# Designing a nanobody against a Halococcus thailandensis protein

The target is the Type I restriction enzyme R protein N-terminal domain-containing protein from Halococcus thailandensis.

Target sequence: MNEKNVEFKIIQPLIEILGWDLYMDVESEYTVQVGSKRYRVDYALSVGEAPDIFVEAKSSSSNLNGEYQDQLTSYMHQTGTDWGLLTNGNRFQILKLNVESKLADNSVLAEFFIGDIEQEHLSLANSSD

Starting nanobody, numbered sequentially: QVQLQESGGGLVQAGGSLRLSCAASGSISSFNIMGWYRQAPGKQRELLASIFSDGIRSYADSVKDRFTISRDNAKNTVYLQINSLKPEDTAVYYCNSLQFSYGGLPSDYWGQGTQVTVSS

A model of the two together, with the target as the first chain:
């Protein structure tokens, strides 16, 4: 599955299932200035004015390696965005900036695969228990 | 507010085993992911394993054959069984909880860590 199909078939439904409005809360192709260069992030989710979560998709054949993690983390640093989701449609990595002072900075906070998530969990998250 | 307390670390000989525990207390969401991490001096924190509130598990490839994560939701406790320990496994082991809410931001909580030292 190419990068755009991961965005359309997996990420957009996931964003809606988690309770975010694709038109009101989500900006696609969000521009980030890093030094003298401009980059784009696939999605930025915002509660307020500034982005709170970045989402970056890669093709399903991609390994979610340290280069992709560092890249997304650098976008997060430049904008003060605390949360990141890096995915290839099968593997999901949740990233967080700024760990408590006792812990060395570590961007990857959790990792899971789509096959590890039951349909019930996505339905439960939507039900607002 | 969630508080996490790790226990079960200690000094162990190479080839031995330990079972680490992470007790969670406070306002724990029905949808959460708990995980185990480790950090050796001068190294970055390494994700080892994650477990969902319903018991679904995920492992880093490096530990998949030696480590087992499990949880007891009645006790709000997550365990990490670490087998065939090597000196390279020496680190502080941390527990983490990711709490999710509908249409809101996630929250993360960390324990204080428990030391594992593996002698050759």
């Amino acid at each position: 599955m190419n990068e755009k199909n991961v965005e359309f078939k997996i990420i957009q439904p996931l964003i809606e299932i988690l309770g975010w409005d694709l038109y009101m809360d989500v900006e696609s192709e969000y521009t980030v200035q890093v030094g003298s260069k401009r980059y784009r992030v696939d999605y930025a989710l915002s509660v307020g004015e500034a982005p709170d979560i970045f989402v970056e998709a890669k093709s399903s054949s991609s390994n979610l390696n340290g280069e992709y993690q560092d890249q997304l983390t650098s976008y997060m640093h430049q904008t003060g965005t605390d949360w990141g989701l890096l995915t290839n449609g099968n593997r999901f990595q949740i990233l967080k900036l700024n760990v408590e002072s006792k812990l060395a900075d570590n961007s990857v906070l959790a990792e899971f695969f789509i096959g590890d998530i039951e349909q019930e969990h996505l339905s439960l998250a939507n039900s607002s228990d | 507010q969630v508080q996490l307390q790790e226990s079960g670390g200690g000094l162990v000989q190479a080839g031995g085993s330990l079972r680490l525990s992470c007790a969670a207390s406070g306002s724990i969401s029905s949808f959460n992911i708990m995980g185990w991490y480790r950090q050796a001096p001068g190294k970055q924190r390494e994700l080892l394993a994650s477990i969902f509130s319903d018991g679904i598990r995920s492992y880093a490839d490096s530990v998949k054959d030696r480590f087992t994560i499990s949880r007891d939701n009645a006790k709000n406790t997550v365990y990490l069984q670490i087998n065939s320990l090597k000196p390279e496994d020496t680190a502080v082991y941390y527990c983490n909880s990711l709490q999710f809410s509908y249409g809101g931001l996630p929250s993360d909580y960390w324990g204080q860590g428990t030391q594992v030292t593996v002698s050759s």

All structures, and the effects of every change, are computed predictions rather than measurements.

## The CDR2 and CDR3 loops

Problem 1. Is the Asp54→Thr, Asp108→Phe version of the nanobody predicted to bind better than the starting baseline?

Solution. No, worse, and the baseline stays. In CDR2, Asp54 hydrogen-bonds to target His121; in CDR3, Asp108 forms a salt bridge with target Lys96. Phenylalanine cannot pair with that charge, but the variant has no reliable placement, so the cause is uncertain.

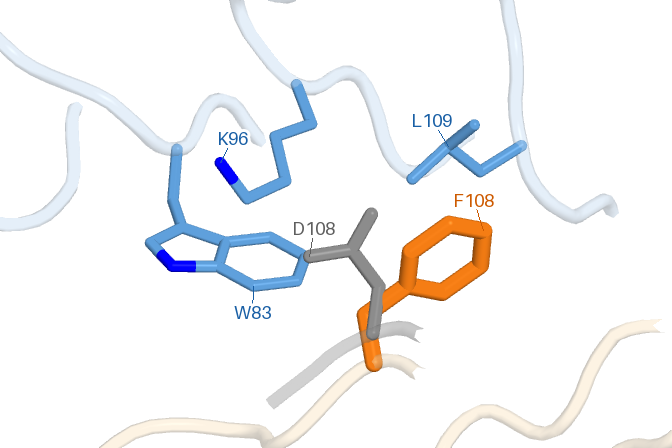
Asp108→Phe near target Trp83, Lys96 and Leu109, with the old side chain gray, the new one orange and target residues blue. The close-ups each come from a single predicted structure, whose polar contacts are dashed; only those that persist from model to model count as bonds in the text.

Problem 2. With Ser58→Tyr and Pro106→Trp, would the modelled grip be firmer?

Solution. No, about as firm, so neither is kept. Tyr58 in CDR2 gains a hydrogen bond to target Glu111. In CDR3, Trp106 extends proline's contact with target Trp83 to Leu18, Trp20, Ile53 and Ile94. However, binder Tyr102 and Gly103 lose target Leu18, perhaps cancelling the gains.

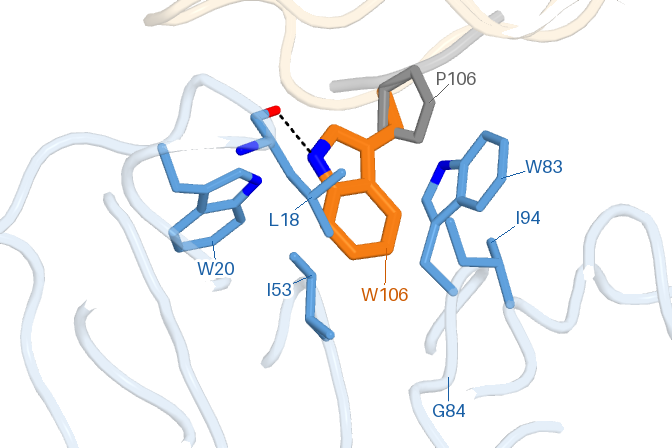
Pro106→Trp among target Leu18, Trp20, Ile53, Trp83 and Ile94.

Problem 3. Identify the predicted impact of Phe52→Ile, Phe100→Leu, Tyr102→Arg and Ser107→Arg.

Solution. Predicted binding strengthens, giving a new baseline with a shifted pose. Where phenylalanine grazed target Ile94, Leu100 nestles against target Ile53, Trp83 and Ile94, and its backbone bonds to Trp20. Arg102 adds a salt bridge to target Asp25, impossible for tyrosine, and a backbone bond to Leu18. Ile52 still meets target Phe112, and Arg107 remains peripheral. Positions 100 and 102 plausibly drive the gain, though neither is isolated.

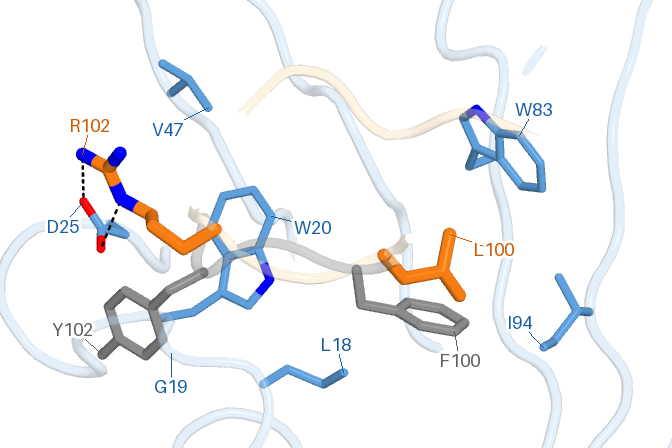
Tyr102→Arg and Phe100→Leu near target Leu18, Trp20, Asp25 and Trp83, with the old binder overlaid on the new pose.

Problem 4. Can Ser50→Asn, Ser58→Thr, Ser101→Tyr and Pro106→Thr be regarded as beneficial?

Solution. No, they are predicted to be detrimental and are dropped. Asn50 and Thr58 both bond to target Glu111's backbone, and Tyr101 reaches target Leu18. But Thr106 gives up proline's contacts with target Asp52 and Ile53 and its backbone bond to Trp83. Proline's rigid ring may help shape CDR3.

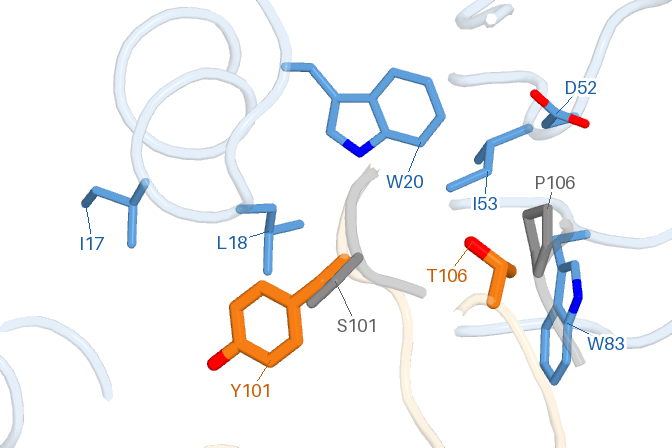
Pro106→Thr and Ser101→Tyr near target Leu18, Asp52, Ile53 and Trp83.

## CDR1 and the neighbouring loops

Problem 5. Are Phe31→Ile and Leu105→Met bad news for binding?

Solution. Neither good nor bad, by prediction; the baseline stays. Phe31 in CDR1 covers target Leu14, Ile17 and Leu18, whereas the smaller isoleucine reaches only Leu18. Position 105 contributes little either way. The lost packing carries no evident cost.

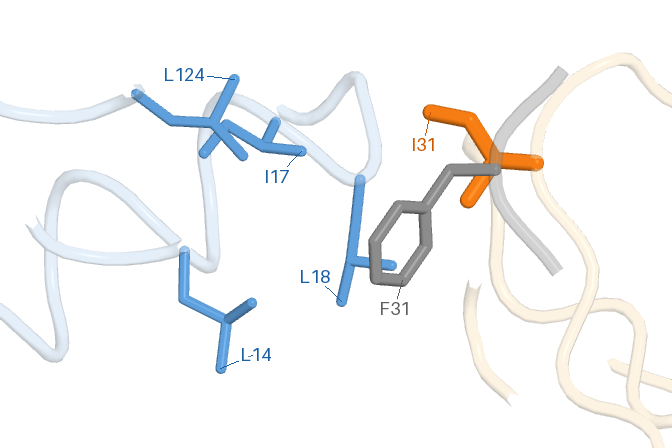
Phe31→Ile beside target Leu14, Ile17, Leu18 and Leu124.

Problem 6. Are Ser58→Lys and Asp108→Phe worth making?

Solution. Probably not: predicted binding falls sharply, and both are discarded. No dependable pose emerges. Ser58 had rested against target Phe112, and Asp108 paired with target Lys96. Phe108 has now twice accompanied an unplaceable binder, suggesting that the acid matters.

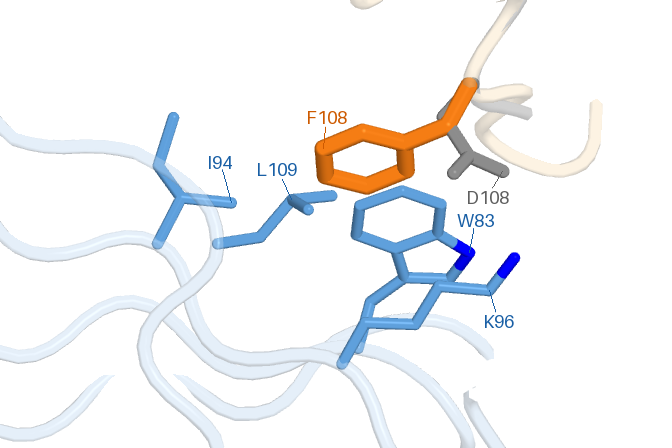
Asp108→Phe near target Trp83, Lys96 and Leu109, with the variant overlaid on the earlier pose.

## CDR3 and the surface around target Trp83

Problem 7. Is the Leu100→Phe, Asp108→Asn version a better binder?

Solution. No, it is modelled as poorer and is dropped. The pose shifts, and Phe100 again only grazes target Ile94. Asn108 resembles aspartate in size but lacks its charge: it keeps target Trp83 while losing Lys96 and Leu109. Either change could be responsible.

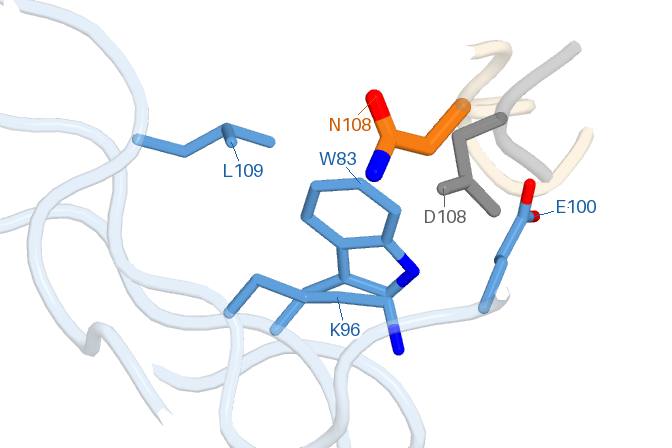
Asp108→Asn near target Trp83, Lys96 and Leu109.

Problem 8. Would Asp54→Ser and Leu100→Thr make the binder hold more firmly?

Solution. No, less firmly in the prediction, so the baseline stands. Position 54 has little contact before or after. Short, polar Thr100 loses target Ile53, Trp83 and Ile94 as the pose moves, making lost hydrophobic packing the likelier cause.

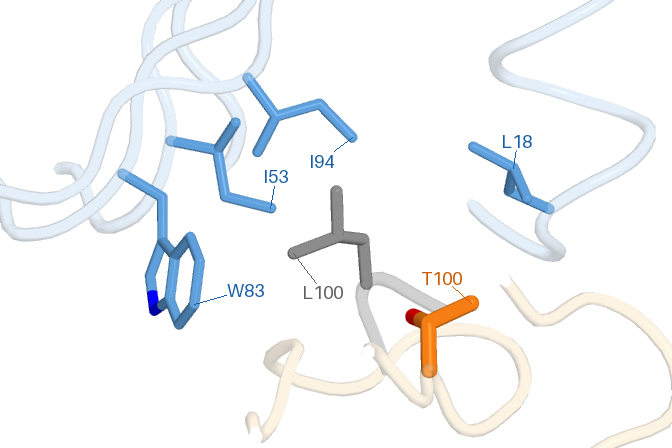
Leu100→Thr near target Leu18, Ile53, Trp83 and Ile94.

Problem 9. Identify the impact of Ser50→Thr and Asp108→Glu.

Solution. Computed binding strength increases, and both enter the baseline. Thr50 keeps serine's hydrogen bond to target Glu111's backbone and adds packing against Phe112, plausibly through its extra methyl group. Glu108 preserves the salt bridge to target Lys96, and binder Ser58 gains a bond to target Phe113's backbone. Credit cannot be divided between the changes.

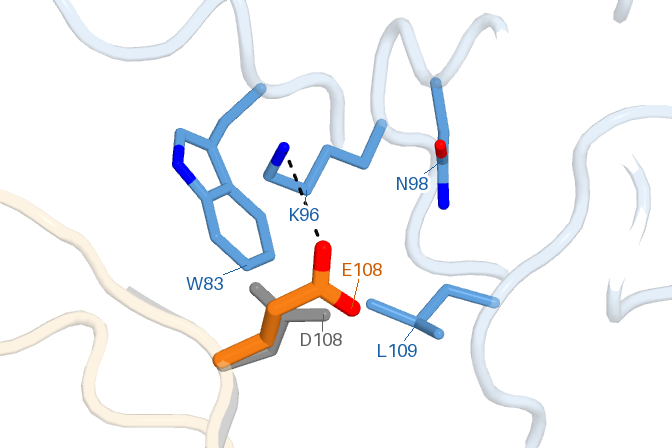
Asp108→Glu near target Trp83, Lys96 and Leu109.

Problem 10. Are Arg57→Tyr, Leu100→Glu, Arg102→Met and Glu108→Asp beneficial?

Solution. No, they are predicted to be severely detrimental and are discarded. The binder cannot be placed reliably. Arg57 was peripheral, and Asp108 served in earlier baselines. Suspicion therefore falls on Glu100, which brings charge to a hydrophobic site, and Met102, which cannot form a salt bridge with target Asp25.

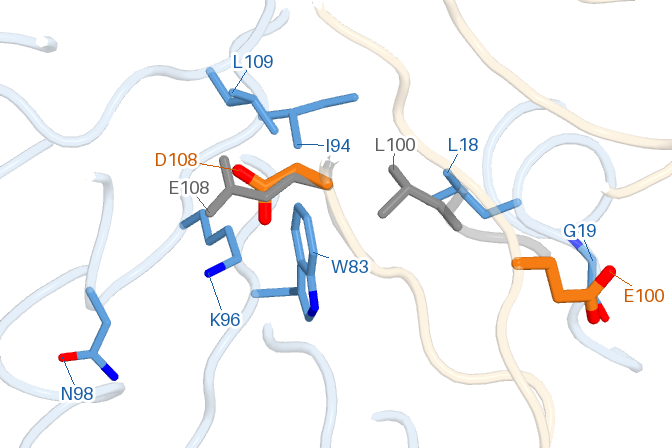
Glu108→Asp and Leu100→Glu near target Trp83, Ile94 and Lys96.

## CDR2 and the tip of CDR3

Problem 11. Are Thr50→Met and Arg102→Ser bad news?

Solution. Yes, very bad news for predicted binding; neither is kept. Met50 touches target Ala110 and Glu111 but loses threonine's hydrogen bond. Ser102 merely brushes target Gly19, giving up arginine's contacts with Leu18, Trp20, Asp25 and Val47. Binder Leu100 also loses its bond to target Trp20, suggesting that these neighbours support each other.

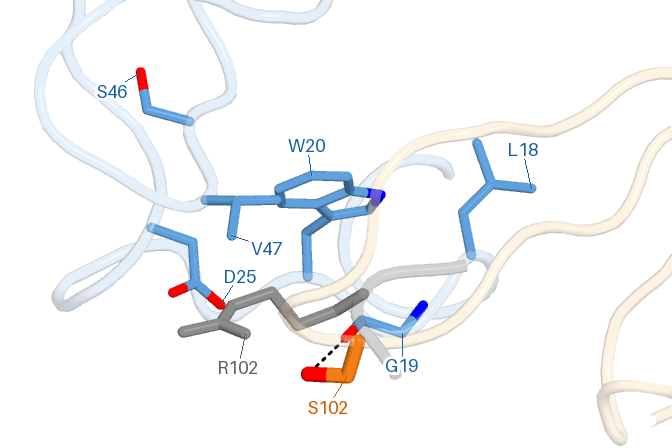
Arg102→Ser near target Gly19, Trp20, Asp25 and Val47.

Problem 12. Are Asp54→Tyr and Ser58→Ile worth making?

Solution. Probably not: a steep fall is predicted, and the baseline stays. Asp54 only skims target His121, while Ser58 bonds to target Phe113's backbone, which isoleucine's side chain cannot do. Without a credible pose, the blame remains unassigned.

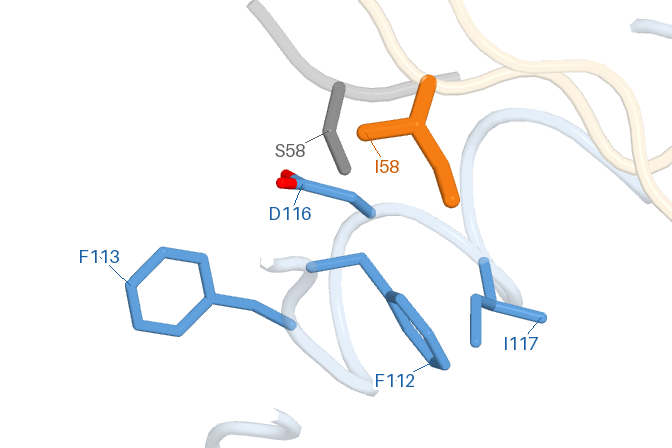
Ser58→Ile near target Phe112, Phe113, Asp116 and Ile117.

Problem 13. Is the Ile56→Val, Leu98→Val, Leu100→Ile, Arg102→Thr version a better binder?

Solution. No, it is predicted to be poorer and is dropped. The pose shifts. Val56 retains target Ile117, but the shorter Val98 loses target Ile94. Ile100 and Thr102 are left with glancing contacts around target Leu18. Leucine's shape may matter at 100, although the other changes cloud that inference.

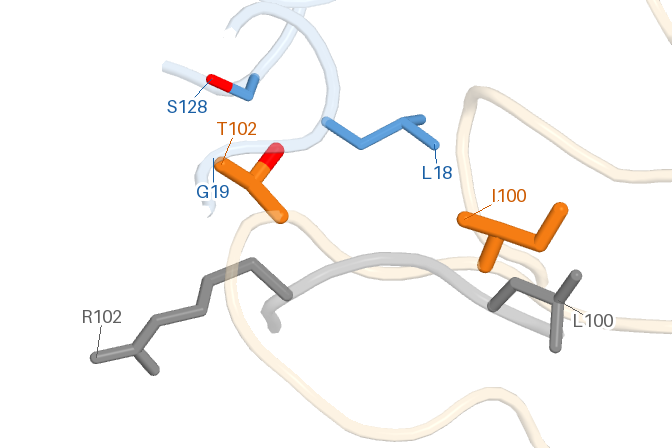
Arg102→Thr and Leu100→Ile near target Leu18 and Gly19, with the old binder overlaid on the new pose.

Problem 14. With Arg102→Ile and Arg107→Gln, would the grip be firmer?

Solution. No, the modelled grip is far weaker, so the baseline stands. In a shifted pose, Ile102 touches only target Leu18, and the Asp25 salt bridge is gone. Arg107 only grazed target Trp83 and Gln107 has no lasting contact, so losing Arg102 is the likelier cause.

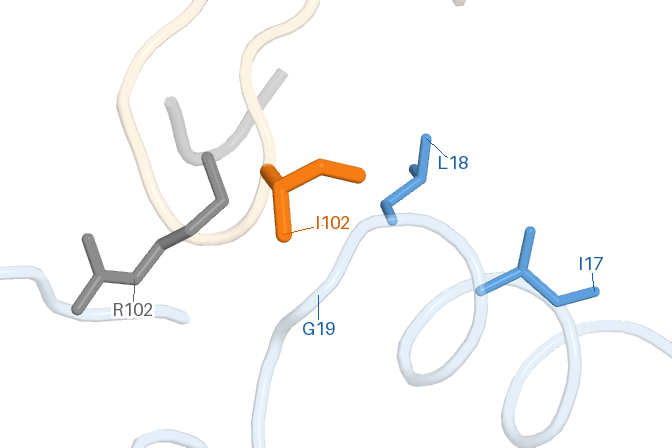
Arg102→Ile near target Ile17, Leu18 and Gly19, with the old binder overlaid on the new pose.

## CDR2 and the target strand around Phe112

Problem 15. Identify the impact of Ile52→Val and Ile56→Leu.

Solution. Predicted binding is essentially unaffected, and neither is kept. Val52 still meets target Phe112, while Leu56 trades target Ile117 for Ile114. This hydrophobic edge appears tolerant of similar side chains.

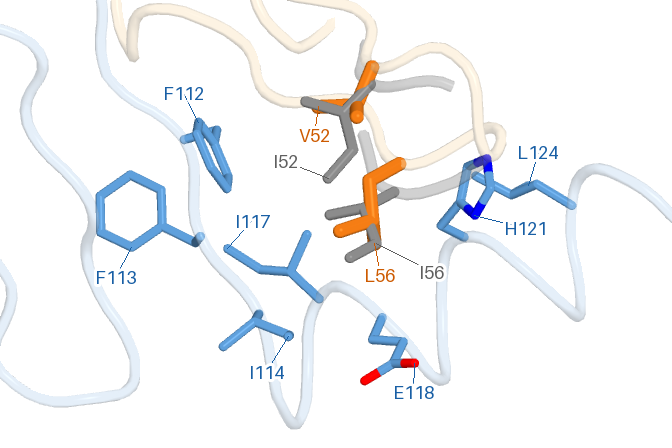
Ile56→Leu and Ile52→Val near target Phe112, Ile114 and Ile117.

Problem 16. Can Asp54→Ser and Arg57→Thr be regarded as beneficial?

Solution. Yes, a benefit is predicted, and both join the baseline. The old residues hardly touch the target and the new ones make no persistent contact, so direct contacts do not explain the gain. Elsewhere, binder Ile33 gains target Phe112, and Ser58 switches its hydrogen bond from target Phe113 to Glu111.

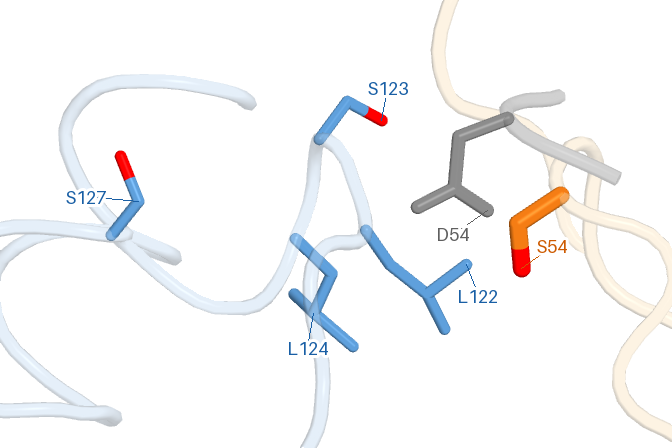
Asp54→Ser near target Leu122, Ser123, Leu124 and Ser127.

Problem 17. Are Ser58→Asn and Gly103→Gln bad news?

Solution. No, good news for predicted binding, and both are carried forward. Asn58 keeps serine's bond to target Glu111's backbone and its contact with Phe113, while position 103 stays clear of the target. Binder Phe31 gains target Ile114, and Pro106 gains target Trp20, so the effect may be indirect.

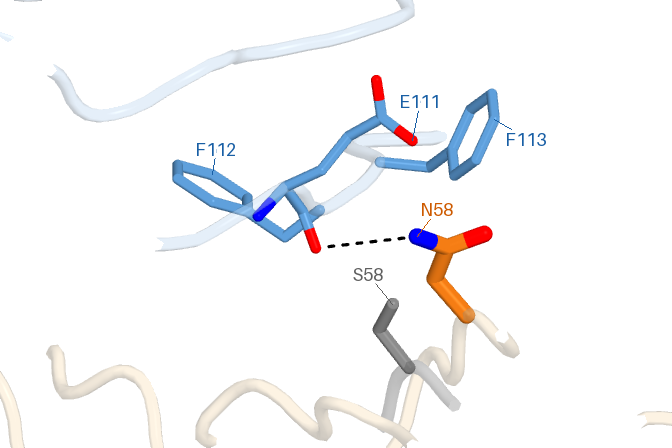
Ser58→Asn beside target Glu111, Phe112 and Phe113.

Problem 18. Are Ser30→Lys, Thr50→Val, Asn58→Gln and Arg107→Tyr worth making?

Solution. Probably not: predicted binding drops sharply, and all are discarded. Val50 lacks threonine's hydroxyl and loses the bond to target Glu111, though Gln58 keeps its own. Lys30 stays clear of the target. Tyr107 gains target Trp20, Asp52 and Trp83, but the pose shifts and binder Phe31 loses target Leu14, Ile17 and Ile114. The new contacts apparently cannot offset the losses.

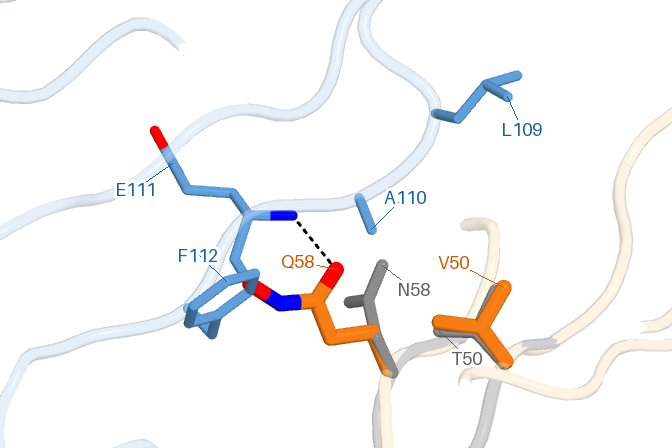
Asn58→Gln and Thr50→Val near target Ala110, Glu111 and Phe112, with the old binder overlaid on the new pose.

## What this target wants

The best design combines the changes from rounds 3, 9, 16 and 17. It has a confidently modelled interface and is predicted to bind far better than the start.

Final sequence: QVQLQESGGGLVQAGGSLRLSCAASGSISSFNIMGWYRQAPGKQRELLATIISSGITNYADSVKDRFTISRDNAKNTVYLQINSLKPEDTAVYYCNSLQLSRQGLPREYWGQGTQVTVSS

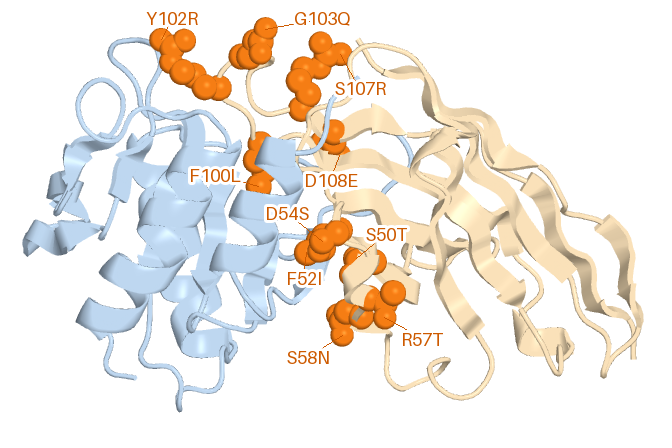
The final complex, with the target pale blue, the binder pale orange and side chains that differ from the start as orange spheres.

The predictions favor an interface anchored by CDR3: leucine at 100 against target Ile53, Trp83 and Ile94, arginine at 102 paired with target Asp25, and an acid at 108 paired with target Lys96. Binder Leu98 and Pro106 add hydrophobic packing.

In CDR2, they favor small hydrogen-bonding side chains, Thr50 and Asn58, facing target Glu111's backbone, with hydrophobic residues at 52 and 56. Phe31 in CDR1 and framework Tyr37, against target Leu109, extend the interface.

They argue against putting polar residues at 100, replacing Arg102, neutralising 108 or removing the hydroxyl at 50. Because changes always came in groups, each of these preferences remains an inference.